Scientist: The site on this Streptomyces histidine phosphatase family protein mixes aromatic and aliphatic side chains with charged ones, across both helices and loops. How does a minibinder cover the greasy parts without stranding a charge?

The target is: MARPCRIFTGTSVIPSSFLGCRPRPYRVYAPLMKSAVVRVQFVRRPFDDDSRRARFGHGDPCPGHEGLRGPDTGDWAGRTLDEISAEDPAAVHRWLTDPDYAPPGGESVTALIARVGAALAGLAAGTHRAVVDQAVVRAAVVHALELPAAAFWRLDVRPDTVTTLTGRLGRWNLQLGRPLDT

The 64-residue starting binder is: SIAEEFLAELREDGTDISEEALARLMAAHREEIRKERGGDSSPEEDMRDLWDLLDKFRKLFRFF

Backbone model:
Amino acid sequence: MARPCRIFTGTSVIPSSFLGCRPRPYRVYAPLMKSAVVRVQFVRRPFDDDSRRARFGHGDPCPGHEGLRGPDTGDWAGRTLDEISAEDPAAVHRWLTDPDYAPPGGESVTALIARVGAALAGLAAGTHRAVVDQAVVRAAVVHALELPAAAFWRLDVRPDTVTTLTGRLGRWNLQLGRPLDT
Amino acid sequence: SIAEEFLAELREDGTDISEEALARLMAAHREEIRKERGGDSSPEEDMRDLWDLLDKFRKLFRFF
Repeated sequence: MARPCRIFTGTSVIPSSFLGCRPRPYRVYAPLMKSAVVRVQFVRRPFDDDSRRARFGHGDPCPGHEGLRGPDTGDWAGRTLDEISAEDPAAVHRWLTDPDYAPPGGESVTALIARVGAALAGLAAGTHRAVVDQAVVRAAVVHALELPAAAFWRLDVRPDTVTTLTGRLGRWNLQLGRPLDT
Repeated sequence: SIAEEFLAELREDGTDISEEALARLMAAHREEIRKERGGDSSPEEDMRDLWDLLDKFRKLFRFF
């Protein structure tokens, strides 16, 4: 739980031991307006037995952030890559190579990026921390940095790391993953 | 073989996919490349296609 620096109101505003925990008054380019600063801390959900078996998920919910739920894999949900590749290996190839291809009944990489991007745009000012599927972190980074959709497959988000996006006026900055306990 | 070495690499990362599934995905990828070229490929093109395929599959398996 984060604590605001104004906890020290009423006496000394800046104890010498806390100088690094508050913004310095003159380091910011002059603020021209009130702006909603949005910070999103993505924690990649852990590698689990479904990950080991290469099983497609059901779009696991993200409480408080419906738009950050896991990818909708449609008819592939609950099935393993082994099972899908036995049935329709060409569809797997298309999914990897065409960002607009969707598993039957599911969403494409492009659609996932758009959904996550809309969720980011709708966040209230402040800090949000969410445990999400790696695909959601990938989609968020692609959206925030305005990357081509194909870059989705070029991102590797390790488990037990935190990836942070900080947004103001529709512009996002990325802090690459750091260990969860830091 | 290259496929066996690649599967061993994936299993060190914790992912367990069958050799049969990998073979099916490799065959589907080769067929799509053949369609795009409209014919036979050179040995140099075949090797480049193999490396591109393995890179894509490594990224695919890390999706899970």

Colleague: We can compare each design with the reference, the best one so far. Every structure and binding effect here is a computed estimate, and none is a measurement.

Scientist: Binder A28 touches target P89, while F63 nestles among target F56, W95, A135, F152 and W153. How does A28F/F63V change affinity?

Colleague: The prediction lowers it. F28 adds target A90 and H93, but V63 keeps only A135 and F152. Valine may be too short for this aromatic pocket.

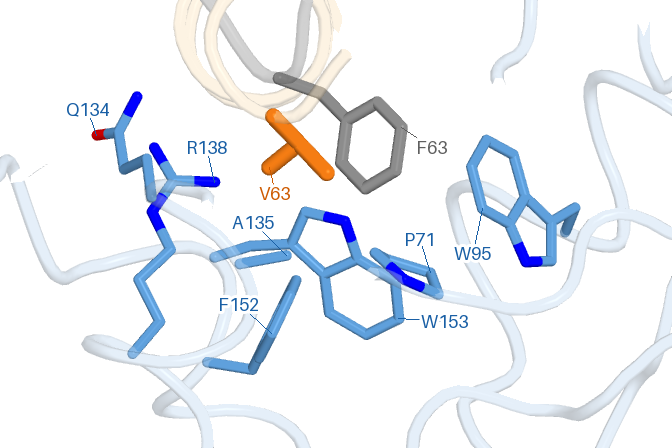
F63V near target W95, A135, F152 and W153, with the old side chain gray, the new one orange and target residues blue. In every panel, a dashed line is a polar contact in that particular model; the text counts only contacts that most of the models share.

Scientist: H29 hydrogen-bonds to target H93, K56 touches T97, K59 touches W153, and R62 pairs with D156. Will H29L/K56R/K59D/R62Q engage the target more strongly?

Colleague: No, far less strongly in the prediction. No reliable pose emerges, so contacts cannot explain it, though losing positive charge near target D156 might contribute.

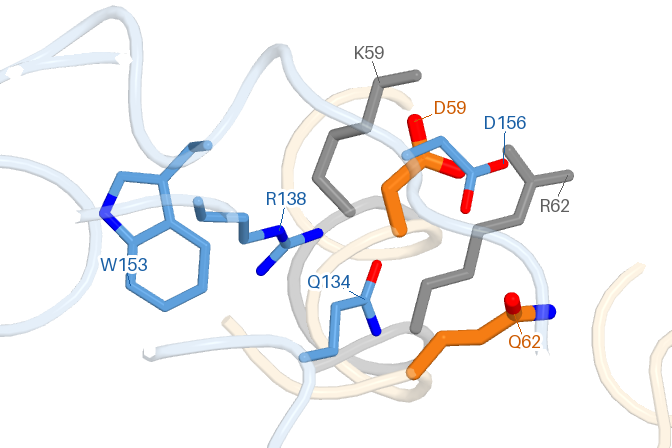
R62Q and K59D laid onto the earlier pose, near target Q134, R138, W153 and D156.

Scientist: I17 touches target L81, and F64 lies against S51, A54, R55, F56 and L81. Where does I17Y/F64A land against the reference?

Colleague: On par, as modelled. Y17 gains target D82 and a hydrogen bond to S85, perhaps offsetting A64's near-total loss of contact.

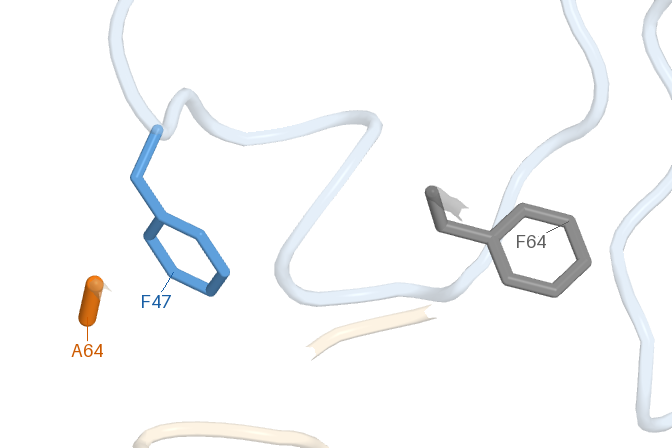
F64A near target F47, with the old binder laid onto the new pose.

Scientist: E32 rests against target H93, and F63 occupies the aromatic pocket. Would E32G/F63L hurt the grip?

Colleague: No, it is predicted to improve, and this becomes the reference. G32 only grazes H93, while L63 contacts target W95, Q134, A135, R138 and W153. Leucine reaches further than valine and may fit better than phenylalanine, though neither replacement is isolated.

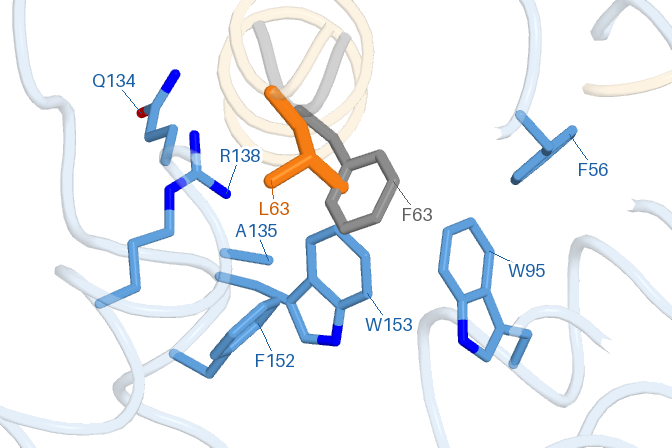
F63L among target W95, Q134, A135, R138 and W153.

Scientist: D16 shares a backbone hydrogen bond with target R52, and R62 binds Q134 and D156. Does D16H/R62D hold on as well?

Colleague: No, the predicted hold is much weaker. H16 keeps the backbone bond, but D62 pairs with target R44 in a shifted pose. Binder L60 loses target L81 and L96, which may outweigh the new salt bridge.

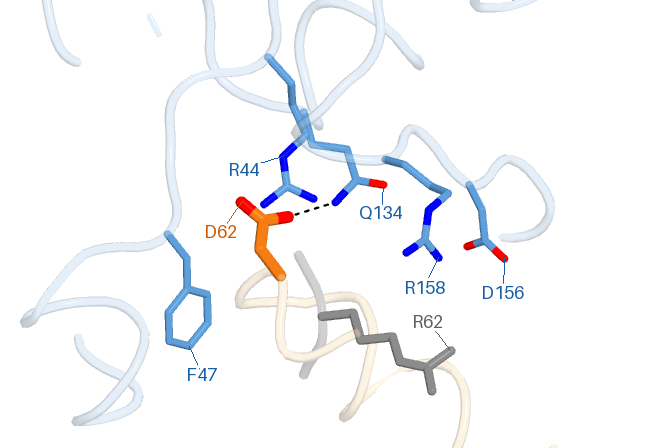
R62D near target R44, F47, Q134 and D156.

Scientist: D49 has no steady partner, and K56 now touches target L96. Does D49Y/K56R improve complementarity?

Colleague: Yes, predicted binding improves, and both replacements carry forward. The pose shifts, with Y49 covering target H93 and L96, and R56 hydrogen-bonding to the W95 and L96 backbone while lying against W153. Arginine's several donors plausibly suit those backbone carbonyls.

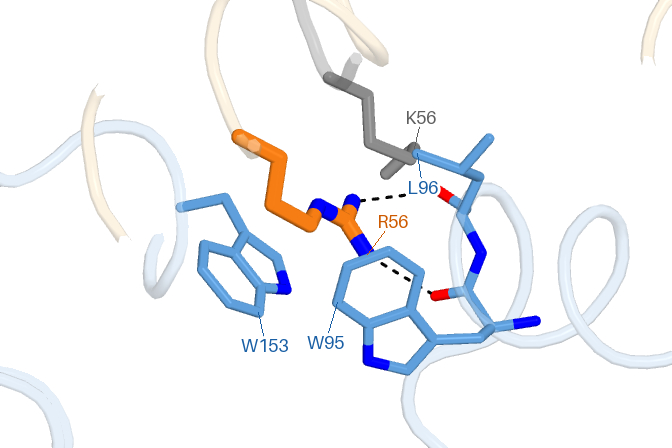
K56R near target W95, L96 and W153, with the old binder laid onto the new pose.

Scientist: K35 makes no lasting contact, and L60 sits against target F56, W95 and W153. What does K35R/L60V do to affinity?

Colleague: It is predicted to fall sharply. R35 also finds no partner, V60 loses target F56, and binder R56 loses W95. The shorter side chain may leave a gap in this pose.

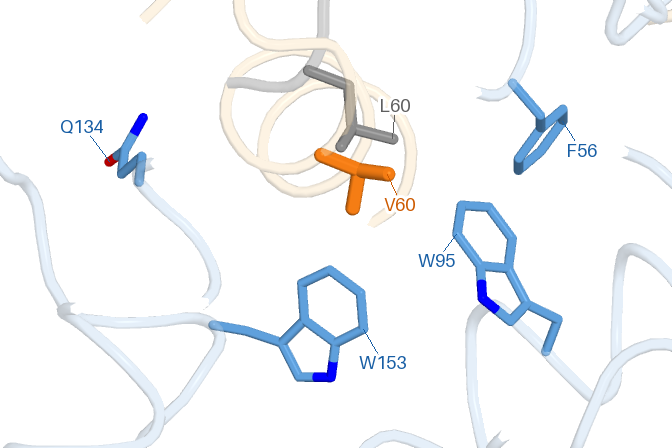
L60V near target F56, W95 and W153.

Scientist: D16 now grazes target D82, L53 touches L96, L60 meets the same aromatics, and R62 skims F47 and R52. Will D16E/L53F/L60V/R62T bind more strongly?

Colleague: Yes, by prediction, making it the reference. In a shifted pose, E16 bonds to target R52's backbone and pairs with R53, F53 covers H93 and L96, and T62 hydrogen-bonds to Q134. V60 now reaches target F56 and L81 as well as both tryptophans, so valine's fit apparently depends on its surroundings. No single replacement can take the credit.

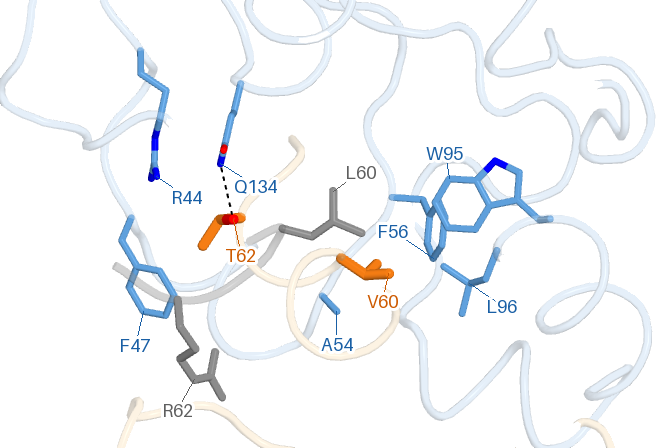
L60V and R62T near target F47, F56, W95 and Q134.

Scientist: T15 touches target F47, and M47 has no steady partner. Where does T15I/M47E fall?

Colleague: Level with the reference in the prediction, so neither is kept. I15 brushes target F47 and R52, and E47 stays unengaged. Both positions seem peripheral.

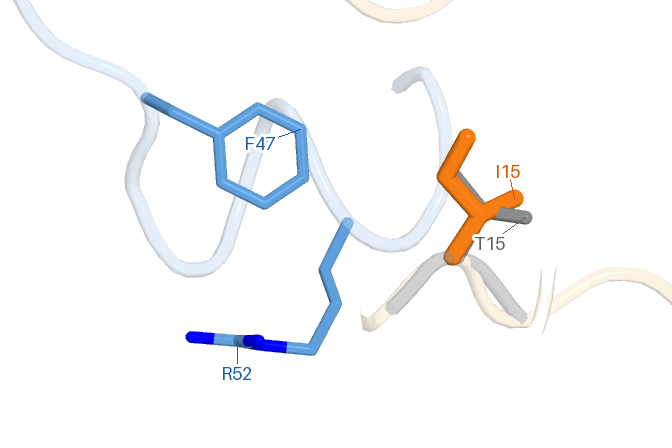
T15I beside target F47 and R52.

Scientist: I17 touches target L81 and D82. K59 lies along R138 and W153 and pairs with D156. Would I17Y/K59I weaken the grip?

Colleague: Yes, greatly, as modelled. Y17 again bonds to target S85, but I59 loses W153 and D156, the pose moves, and binder E16 lets go of R52 and R53. The missing lysine charge is a plausible cause.

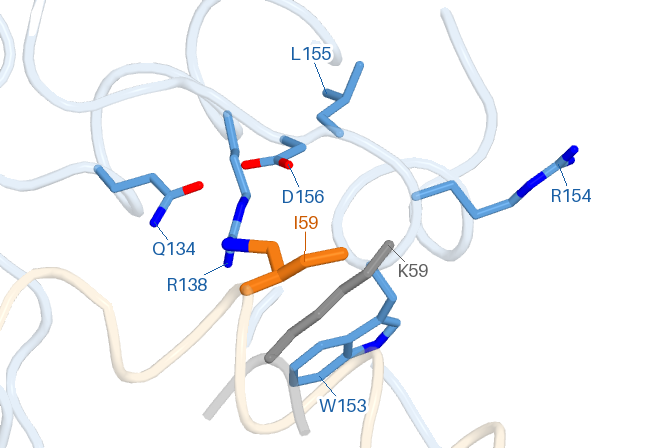
K59I near target Q134, R138, W153 and D156.

Scientist: F53 covers target H93 and L96, and F61 contacts R52, R53, A54 and L81. Does F53L/F61W hold on as well?

Colleague: No, it is predicted to hold far less well. L53 hardly reaches L96, W61 keeps only A54, and E16's anchoring goes. Leucine may be too small and tryptophan too bulky.

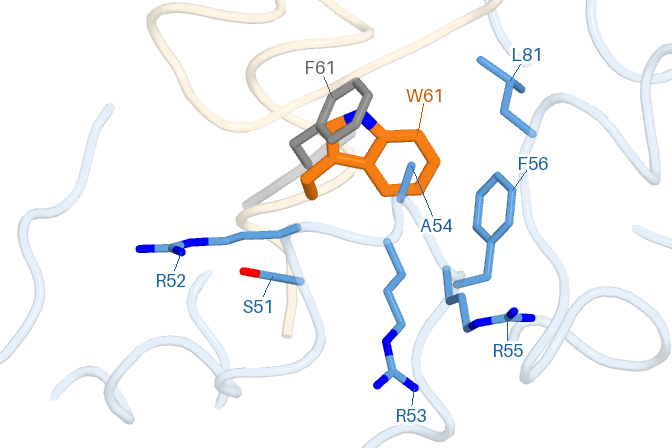
F61W near target R52, R53, A54 and L81.

Scientist: A21 sits against target D82, and F53 against H93 and L96. Is A21K/F53L more complementary?

Colleague: No, predicted binding worsens greatly. K21 merely grazes D82 despite their opposite charges, L53 only skims its partners, and E16 detaches again. The shared loss of the ring makes F53L a suspect.

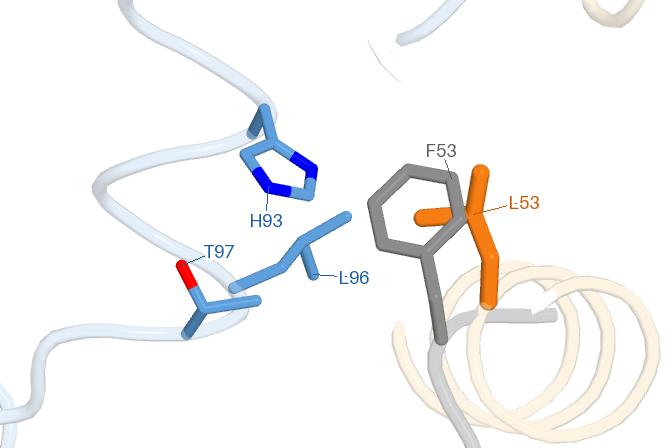
F53L near target H93, L96 and T97.

Scientist: G14 and E16 bond to target R52, R24 bonds to A86's backbone, and L63 fills the pocket by W95. How does G14E/E16Y/R24L/L63E affect affinity?

Colleague: The prediction drops steeply, and the pose shifts. E14 loses contact, Y16 and L24 lose their hydrogen bonds, and E63 leaves the pocket, just brushing target R44. Burying a carboxylate among aromatics would probably be costly.

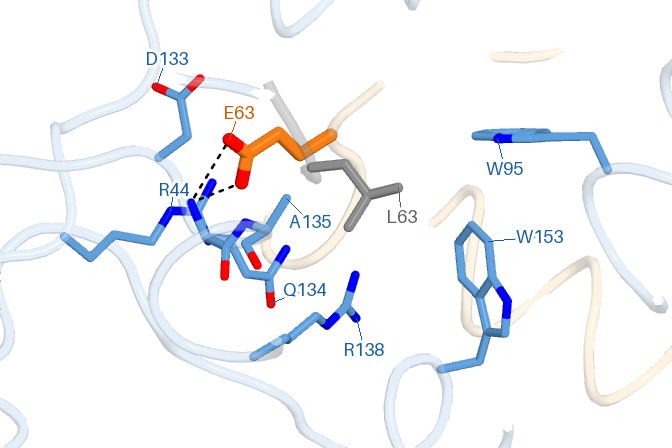
L63E near target R44, W95, A135 and W153.

Scientist: G14's backbone bonds to target R52, and K59 pairs with D156. Will G14W/K59W engage more strongly?

Colleague: No, much less strongly, as computed. W14 loses that bond. W59 contacts target W153, R154 and D156 but cannot form a salt bridge, and binder R56 loses L96. Extra bulk seems a poor substitute for charge.

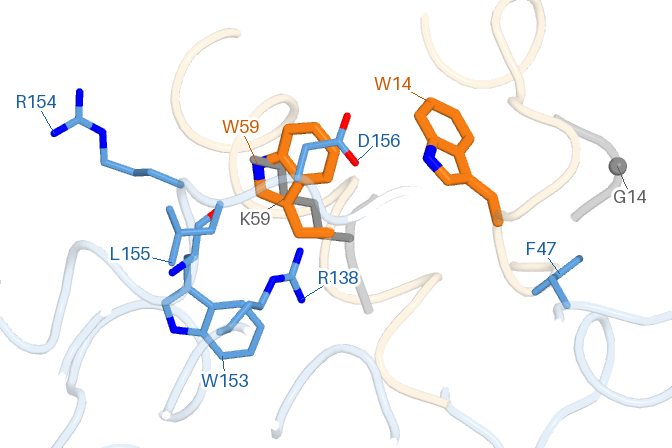
K59W and G14W near target F47, W153, R154 and D156.

Scientist: F53 covers target H93 and L96, while R56 bonds to L96's backbone. Where does F53L/R56H land?

Colleague: Far below the reference in predicted binding. L53 scarcely touches L96, and H56 keeps its packing without the hydrogen bond, perhaps for lack of reach. F53L accompanies large losses repeatedly, though never alone.

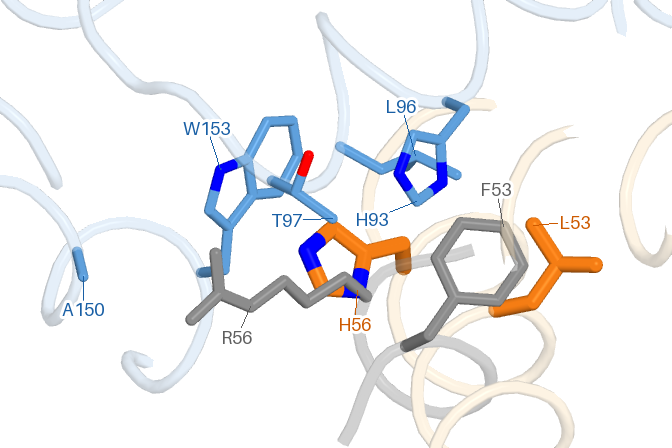
R56H and F53L near target H93, L96 and W153.

Scientist: G32 grazes target H93, and D55 grazes W153. Would G32S/D55G hurt the grip?

Colleague: No, predicted binding holds steady, and the reference stays. S32 still only brushes H93, and G55 has no steady partner. There was probably little to lose.

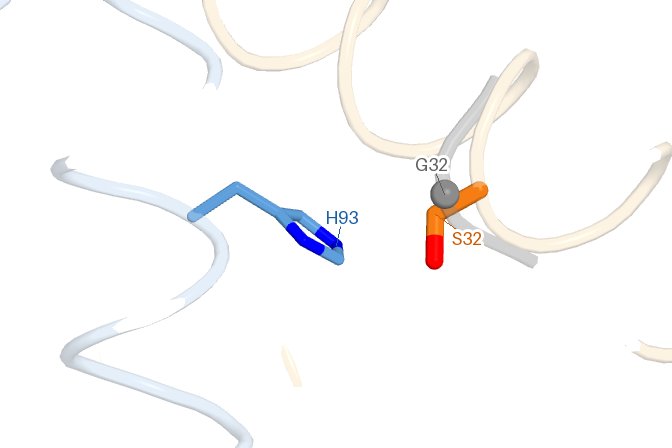
G32S beside target H93.

Scientist: H29 hydrogen-bonds to target H93, and F57 touches L81 and L96. Does H29A/F57I hold on as well?

Colleague: Yes, and even better in the prediction, so it becomes the reference. Both new side chains make only glancing contact, but binder Y49 now bonds to H93 and A28 settles against it. Trimming may let neighbours fit better, though the contacts don't fully explain the gain.

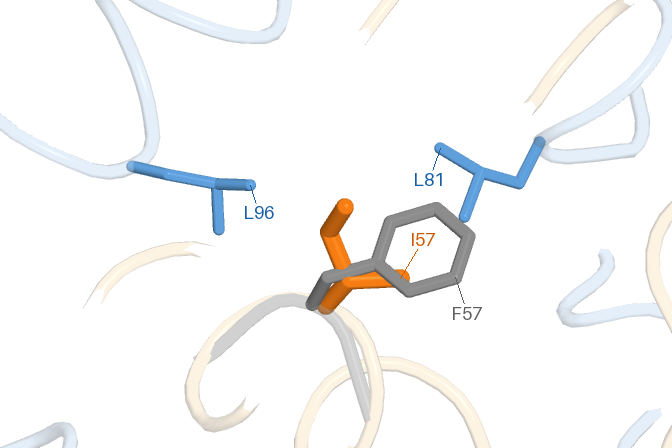
F57I near target L81 and L96.

Scientist: R24 and R56 bond to the target backbone, K59 pairs with D156, and F64 touches F56, G57, P71 and T73. Does R24M/R56W/K59E/F64W improve complementarity?

Colleague: No, predicted binding is far worse, with no dependable pose to explain why. Removing the positive side chains and putting an acid near target D156 could both matter.

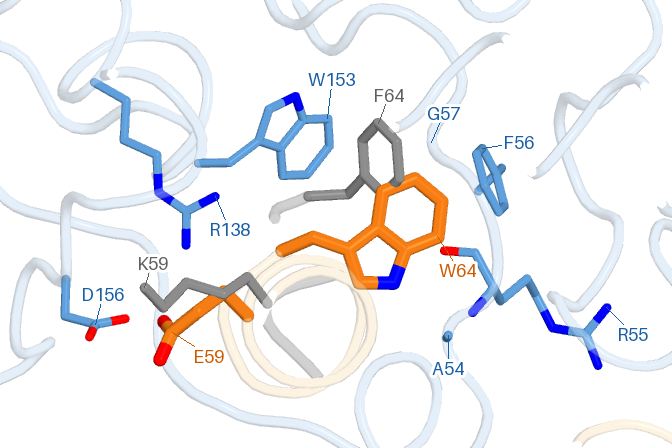
F64W and K59E laid onto the earlier pose, near target F56, G57, R138 and D156.

Scientist: Which design is best overall?

Colleague: The one carrying D16E/H29A/E32G/D49Y/L53F/K56R/F57I/L60V/R62T/F63L. It is predicted to bind far better than the start, with a confidently modelled interface.

Its sequence is: SIAEEFLAELREDGTEISEEALARLMAAAREGIRKERGGDSSPEEDMRYLWDFLDRIRKVFTLF

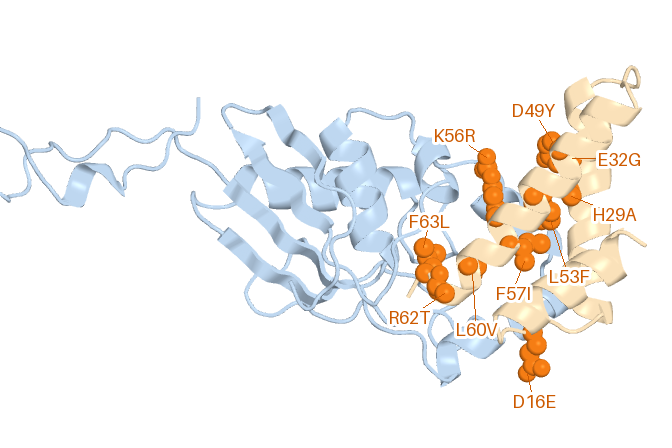
The final complex, with the target pale blue, the binder pale orange and side chains that differ from the start as orange spheres.

Scientist: So what does this target want from a binder?

Colleague: The predictions favor a hydrophobic core, with binder V60 and L63 against target W95 and W153, F61 by A54 and L81, and F53 over H93 and L96. Around it they favor polar anchors: binder E16 at target R52, R56 at L96's backbone, K59 at D156, T62 at Q134 and Y49 at H93. Binder positions 29 and 57 can be smaller, while 15, 32, 47 and 55 look tolerant.

Since the replacements all come in groups, the warnings are inferences too. The predictions argue against shrinking F53, enlarging F61, giving up R56's backbone bond or K59's charge, and putting an acid at 62 or 63.